# Designing a minibinder against a glutathione S-transferase N-terminal domain-containing protein

The target was a glutathione S-transferase N-terminal domain-containing protein from Acidobacteriota.

Target sequence: MPDLELYGTASCPYTREMREWLEWTGREFVEYDVEADAGARNRLRAFGDGQRTVPVLVEAGEVVQIGWQGRGCIVSVEPAE

Starting binder sequence: MSKKESRKRNRKFYEANPKEAKELYMKAMNHAKAVVRAEGLKASELSKKERREAAEALAKRIKKKFPNFSVEDITSILMVAIGQQ

Here is the predicted structure of the unmutated complex.
């Protein structure tokens, strides 16, 4: 199992950029769509106190990057209002 | 060069020089965004097939500026850049 995990959404251009970067490097990773996967959504929120910004890159269980070039998308599935 | 062969080469480069690899990739992506903007390419106006065709043509044109990237790599980067418009 790869230790590298990408949390994102299908509609997020910054998730798409991070995915392309990871693919360009040839690194193995698993990707979770937090709008389609409630378990992944719960894990995303647990990484930070209410983390709702994607993409998030996790390596060996630790968050190593949030966003892409300082930009990201707010998860729309359950926004905090 | 195939996307798979390019990715194997890229992995070796990344593993030896992770910071430099990221800097090179970011430079390539930023340049690709500028080219896409100058060409007026927008994902909302192009089918997936049309975007790939435009990206392939552009990749061949700008290849010399990116010696560390295959044409296939640049095409993929341009596809992402078009989706940003």
């Amino acid at each position: 199992m790869p230790d590298l995990e990408l949390y994102g959404t299908a509609s997020c251009p910054y998730t798409r950029e991070m995915r392309e970067w990871l693919e360009w490097t040839g690194r193995e990773f698993v990707e979770y769509d937090v709008e389609a996967d409630a378990g992944a959504r719960n894990r995303l929120r647990a990484f930070g106190d209410g983390q709702r910004t994607v993409p998030v890159l996790v390596e060996a269980g630790e968050v190593v990057q949030i966003g892409w070039q300082g930009r990201g998308c707010i998860v729309s599935v359950e926004p905090a209002e | 060069m195939s996307k798979k062969e390019s990715r194997k080469r890229n992995r070796k480069f990344y593993e030896a020089n992770p910071k430099e690899a990221k800097e090179l990739y970011m430079k390539a992506m930023n340049h690709a965004k500028a080219v896409v903007r100058a060409e007026g390419l927008k994902a909302s106006e192009l089918s997936k097939k049309e975007r790939r065709e435009a990206a392939e043509a552009l990749a061949k044109r700008i290849k010399k500026k990116f010696p560390n990237f295959s044409v296939e790599d640049i095409t993929s980067i341009l596809m992402v850049a078009i989706g940003q418009q």

All structures and binding outcomes here are computed predictions, not experimental measurements.

1. Binder mutations Y25→L and D73→E together were predicted to diminish binding sharply, so the starting design remained the current lead. Y25, in helix 2, had packed against target E20, W21, W24 and W68 and hydrogen-bonded to the W21 backbone. D73, in helix 4, had touched and hydrogen-bonded to target W24. The variant had no reliable pose, and the two mutations could not be judged separately.

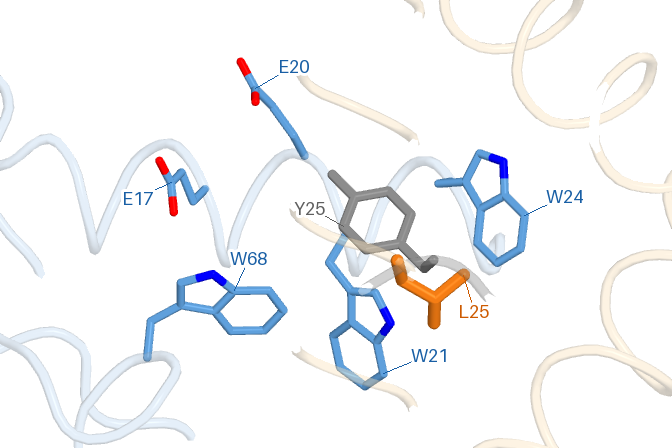
Binder Y25→L beside target E17, E20, W21, W24 and W68, with the old side chain gray, the new one orange and target residues blue. Throughout, dashed lines are the polar contacts of just the one model drawn; some don't hold up in repeat predictions, and the text doesn't count them.

2. S76→D, in binder helix 4, was expected to enhance affinity and was carried forward. The serine had only grazed target E20, and the aspartate put a second negative charge near it, which would ordinarily be unfavorable. Elsewhere, binder R7 gained packing on target G26, while binder Q84 lost its packing on target E17. These contacts offered no clear explanation for the gain.

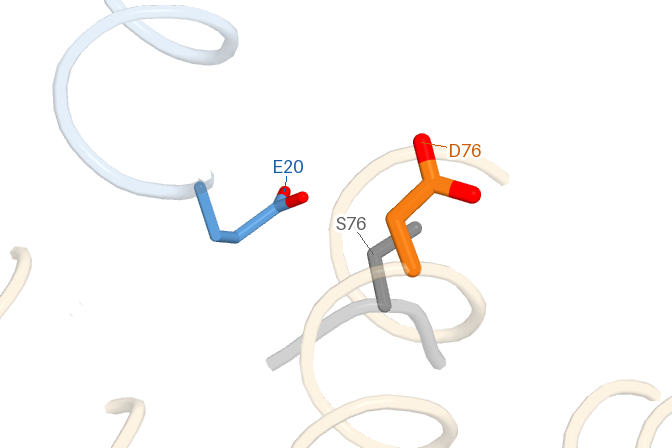
Binder S76→D beside target E20.

3. M26→Y, in binder helix 2, was predicted to be neutral and was not kept. Tyrosine lay against target W68 and Q69 just as methionine had, although binder K22 lost its packing on W68. This loop surface seemed to accept either a flexible chain or a ring.

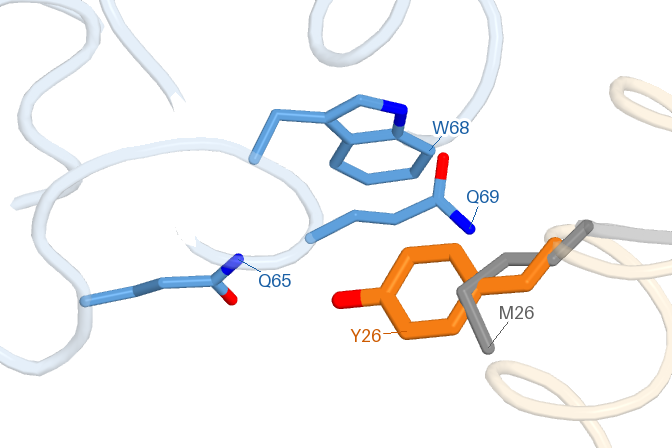
Binder M26→Y with target Q65, W68 and Q69.

4. The binder's Y25→F mutation was predicted to boost binding, and this variant became the current lead. Phenylalanine gave up the hydrogen bond to the target W21 backbone but kept the packing on E20, W21, W24 and W68. Binder K22 also gained a hydrogen bond to target Q69. Among three tryptophans, the ring was probably what mattered, and the hydroxyl's bond may not have repaid the cost of taking it out of water.

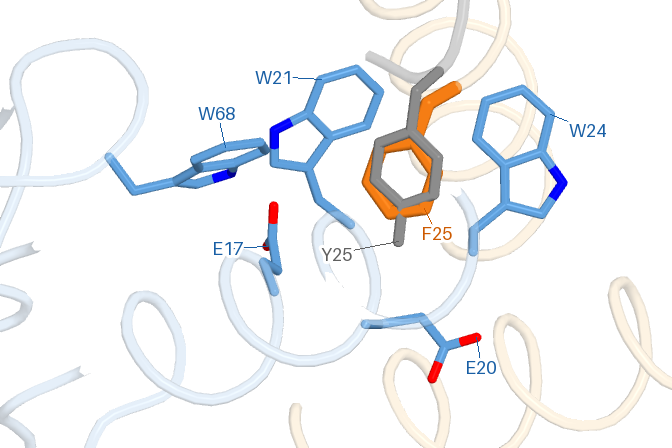
Binder Y25→F among target E17, E20, W21, W24 and W68.

5. Pairing F25→L with F69→Y in the binder was predicted to be strongly deleterious, and neither was kept. F25 had sat against the target's three tryptophans, and F69, in a binder loop, against target W24. No dependable pose emerged. Leucine offers less flat surface than a ring, but as in variant 1, a second mutation prevented a verdict on it alone.

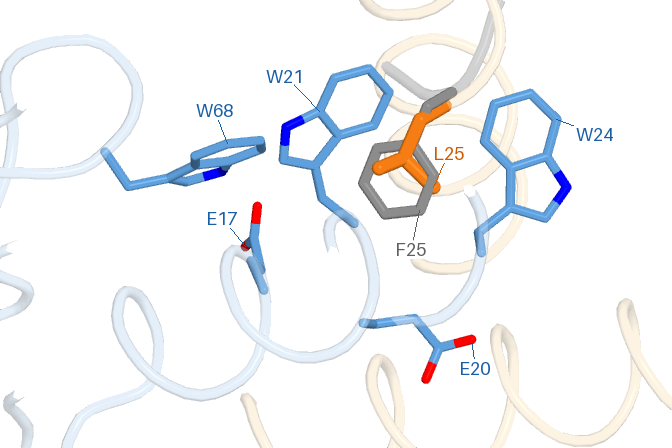
Binder F25→L, laid onto the earlier design's pose, with target E17, E20, W21, W24 and W68.

6. Q84→S, at the end of binder helix 4, was expected to leave affinity essentially unchanged, and the current lead stood. Glutamine had packed on target P13 and hydrogen-bonded to E17, whereas the shorter serine only brushed them. Those peripheral contacts apparently contributed little.

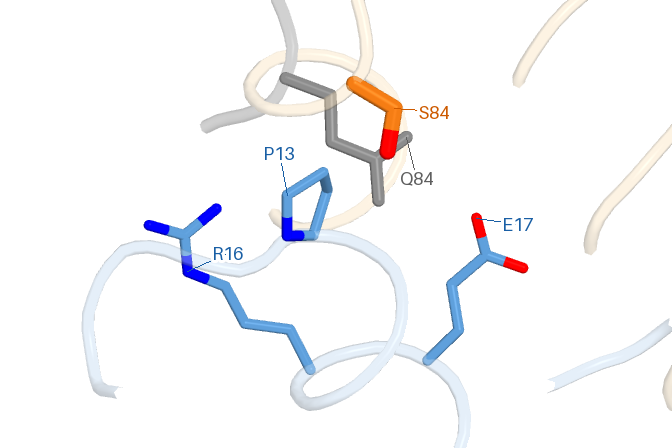
Binder Q84→S near target P13, R16 and E17.

7. On its own, binder F69→M was expected to reduce affinity greatly, and it was dropped. Phenylalanine had packed on target W24, but with methionine the binder could not be placed with confidence. A flexible, greasy side chain was evidently not enough at this position.

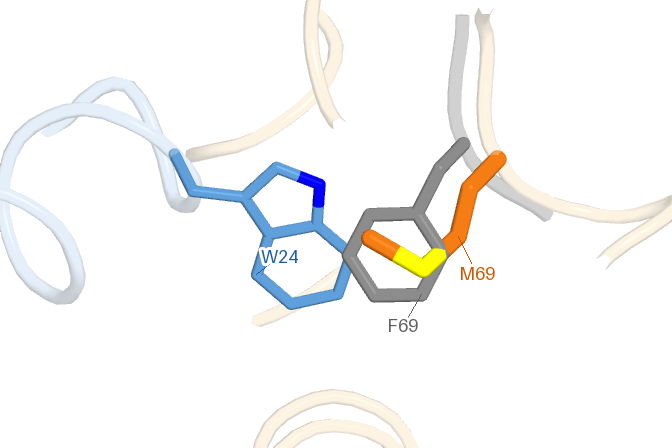
Binder F69→M, laid onto the earlier design's pose, beside target W24.

8. Binder R11→G with F69→Y was predicted to diminish binding severely and was set aside. R11, in helix 1, had packed along target T25, G26 and R27, with a backbone-to-backbone hydrogen bond to T25 and another bond to the G26 backbone. Glycine kept only the T25 bond. Y69 still packed on target W24, while binder K22 lost its bond to target Q69. The lost arginine contacts and glycine's poor helix propensity were plausible causes, though Y69 could also have contributed.

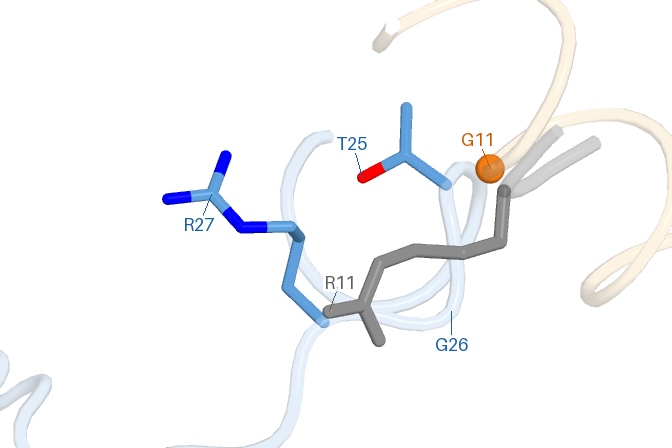
Binder R11→G with target T25, G26 and R27.

9. A large drop in affinity was predicted for R7→Y, in binder helix 1, which was not adopted. Arginine had packed on target E23 and W24 and hydrogen-bonded to the E23 backbone, while tyrosine made only glancing contact with T25. The binder shifted, and its N10 and R11 lost their bonds to the backbone of target W24, T25 and G26. Binder K33 gained a salt bridge to target E20 but also came near the positive R16. Arginine's long reach to the end of the target helix probably helped hold helix 1 in register.

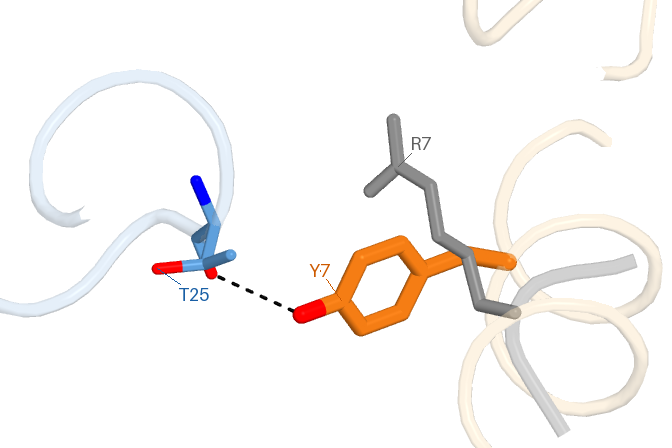
Binder R7→Y near target T25, with the old binder laid onto the new pose.

10. Binder F25→V was predicted to be highly deleterious, leaving the current lead in place. The ring that had contacted target E20, W21, W24 and W68 was gone, and no credible pose remained. Valine is small and poorly suited to helices. Along with the two leucine variants, this suggested that the site needed an aromatic residue.

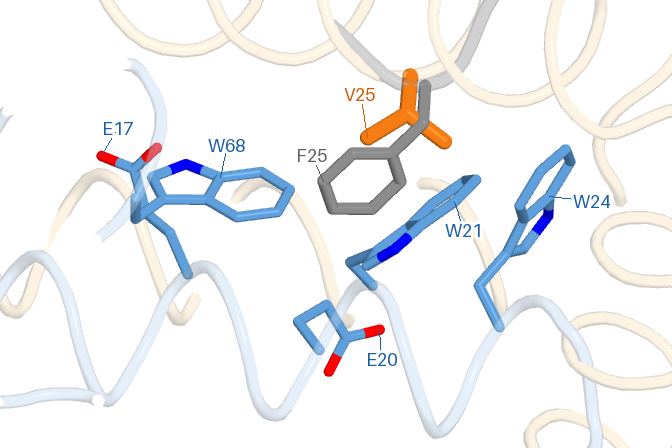
Binder F25→V, laid onto the earlier design's pose, with target E17, E20, W21, W24 and W68.

11. Together, binder F69→E and Q84→S were predicted to be beneficial, and both entered the current lead. E69 kept the packing on target W24 and added a hydrogen bond, presumably to the indole NH. S84 only skimmed target P13, R16 and E17, giving up glutamine's bond to E17. The backbone of binder G83 gained a bond to target R16, binder A21 moved its packing from target W21 to W24, and binder K22 lost its bond to target Q69. Since Q84→S alone had been neutral, E69 was the likelier source of the gain, perhaps by supplying the carboxylate that methionine lacked.

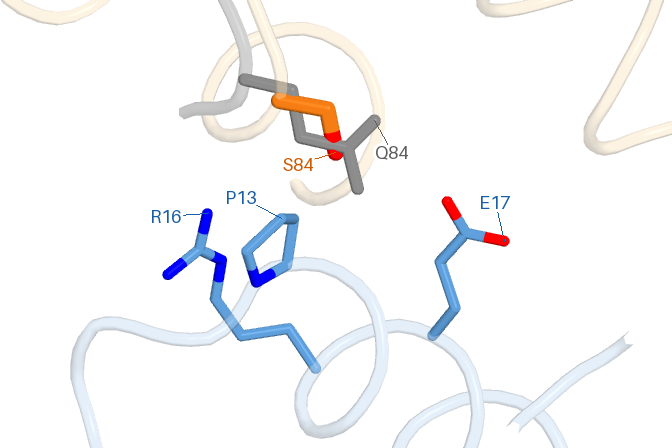
Binder Q84→S, one of this variant's two mutations, near target P13, R16 and E17.

12. R11→H in the binder was expected to reduce affinity markedly and was discarded. Histidine packed on target T25 but made neither of R11's hydrogen bonds to the T25 and G26 backbone. The shorter, stiffer side chain seemed a poor substitute where the target's helix turns into a loop.

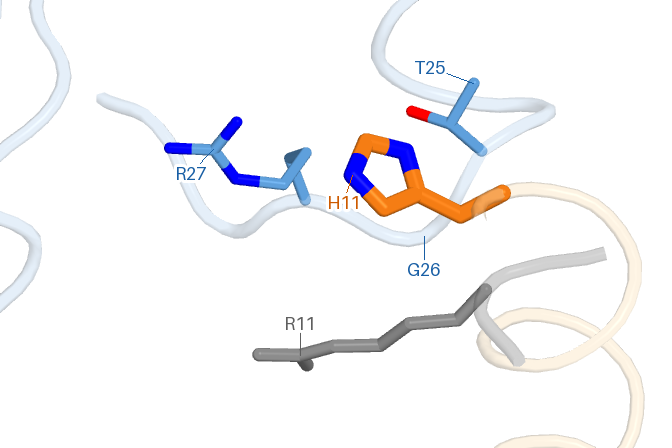
Binder R11→H with target T25, G26 and R27.

13. Binder R11→P was predicted to diminish binding steeply, so arginine stayed. Proline lost the bonds to target T25 and G26 and made no lasting contact of its own. The pose shifted: binder N10 left target W24, binder Y14 moved from target W21 to W24, and binder K19 and K22 picked up target Q69. Lacking a backbone NH, proline probably disturbed helix 1 as well as removing arginine's contacts.

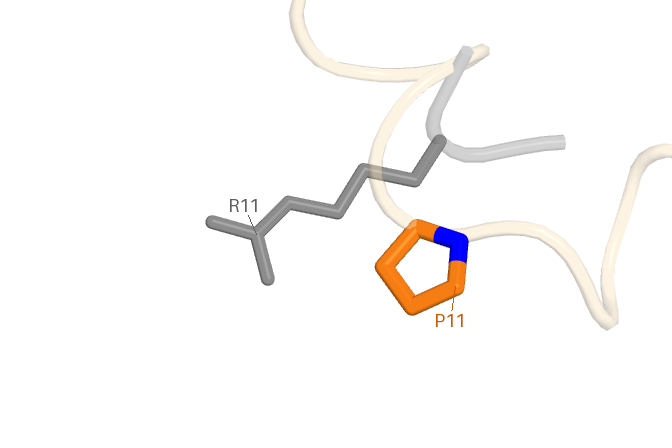
Binder R11→P, with the old binder laid onto the new pose.

14. For P18→A, at the start of binder helix 2, the expectation was a large loss of affinity, and it was not retained. Proline had only lightly touched target W21, and alanine held no consistent contact. Yet the binder moved, its N10 and R11 losing bonds to target W24 and T25 while its K12 engaged those residues instead. So small a contact hardly explained this, and proline may instead have fixed the turn between helices 1 and 2.

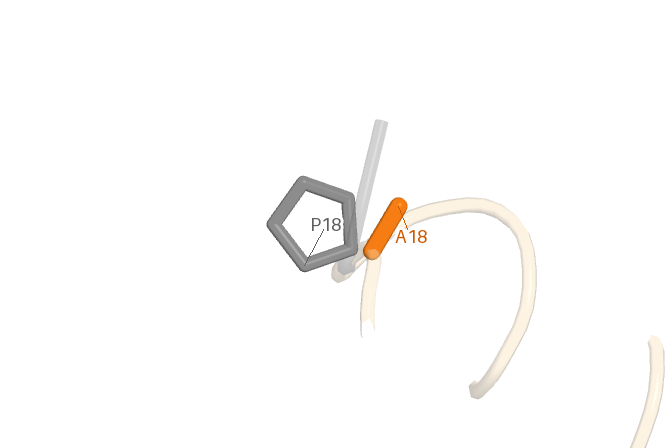
Binder P18→A, with the old binder laid onto the new pose.

15. Y14→E, in binder helix 1, was predicted to be very deleterious and was left behind. Tyrosine had packed on target W21, T25 and R27 and hydrogen-bonded to R27. Glutamate might have paired with that arginine, but the binder took a different pose in which E14 just reached target Q65. A charge apparently could not replace the ring's broad packing.

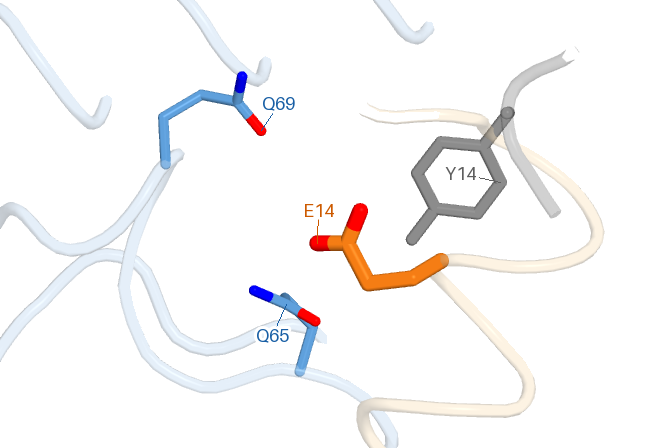
Binder Y14→E near target Q65 and Q69, with the old binder laid onto the new pose.

16. Binder A21→R with E69→L was expected to reduce affinity drastically, and the current lead was unchanged. Both original residues had packed on target W24, with E69 also hydrogen-bonding to it. The variant gave no trustworthy pose. Arginine may have crowded the space that alanine filled in helix 2, and leucine could not supply the hydrogen bond, but their effects were not separable.

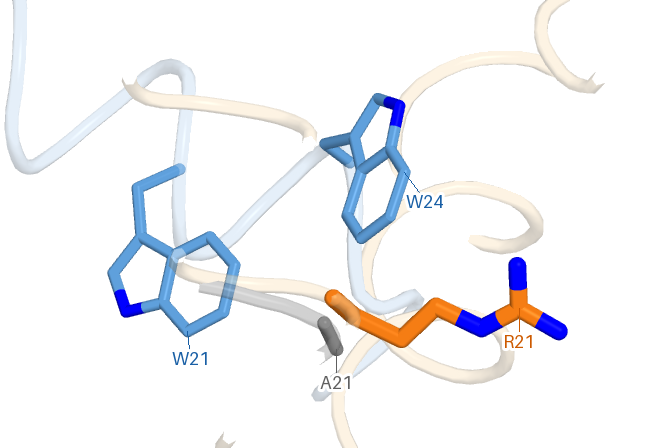
Binder A21→R, laid onto the earlier design's pose, with target W21 and W24.

The best design was variant 11, carrying Y25→F, F69→E, S76→D and Q84→S. It had a confidently modelled interface and was predicted to bind far better than the starting design.

Final binder sequence: MSKKESRKRNRKFYEANPKEAKELFMKAMNHAKAVVRAEGLKASELSKKERREAAEALAKRIKKKFPNESVEDITDILMVAIGSQ

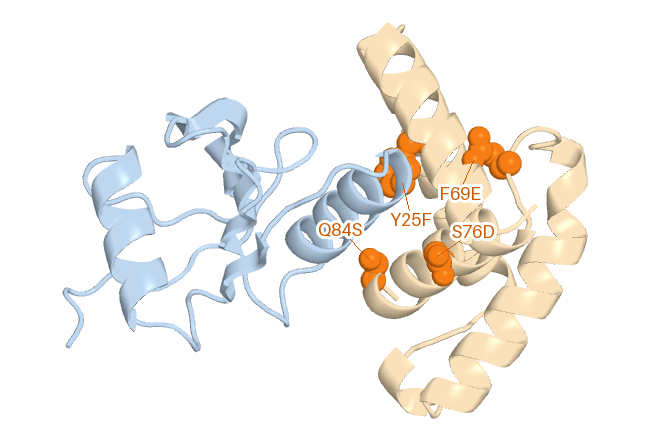
The final complex, with the target pale blue, the binder pale orange and side chains that differ from the start as orange spheres.

The predictions favored a binder that surrounds target W24 and lays an aromatic ring against W21, W24 and W68. At binder position 25, phenylalanine did this best. At position 69, glutamate that both packed on and hydrogen-bonded to target W24 was favored, phenylalanine was workable and methionine was not. Binder A21, also against W24, is probably best kept small.

They also favored keeping binder R7, N10 and R11 to hydrogen-bond with the target backbone from E23 to G26, Y14 to cover target W21, T25 and R27, and P18 at the start of helix 2. Aspartate was preferred to serine at binder position 76 for unclear reasons, while positions 26 and 84 each tolerated the one substitute tried. The changes to avoid, on these predictions, were aliphatic residues at binder position 25 and replacements of R7, R11, Y14 or P18.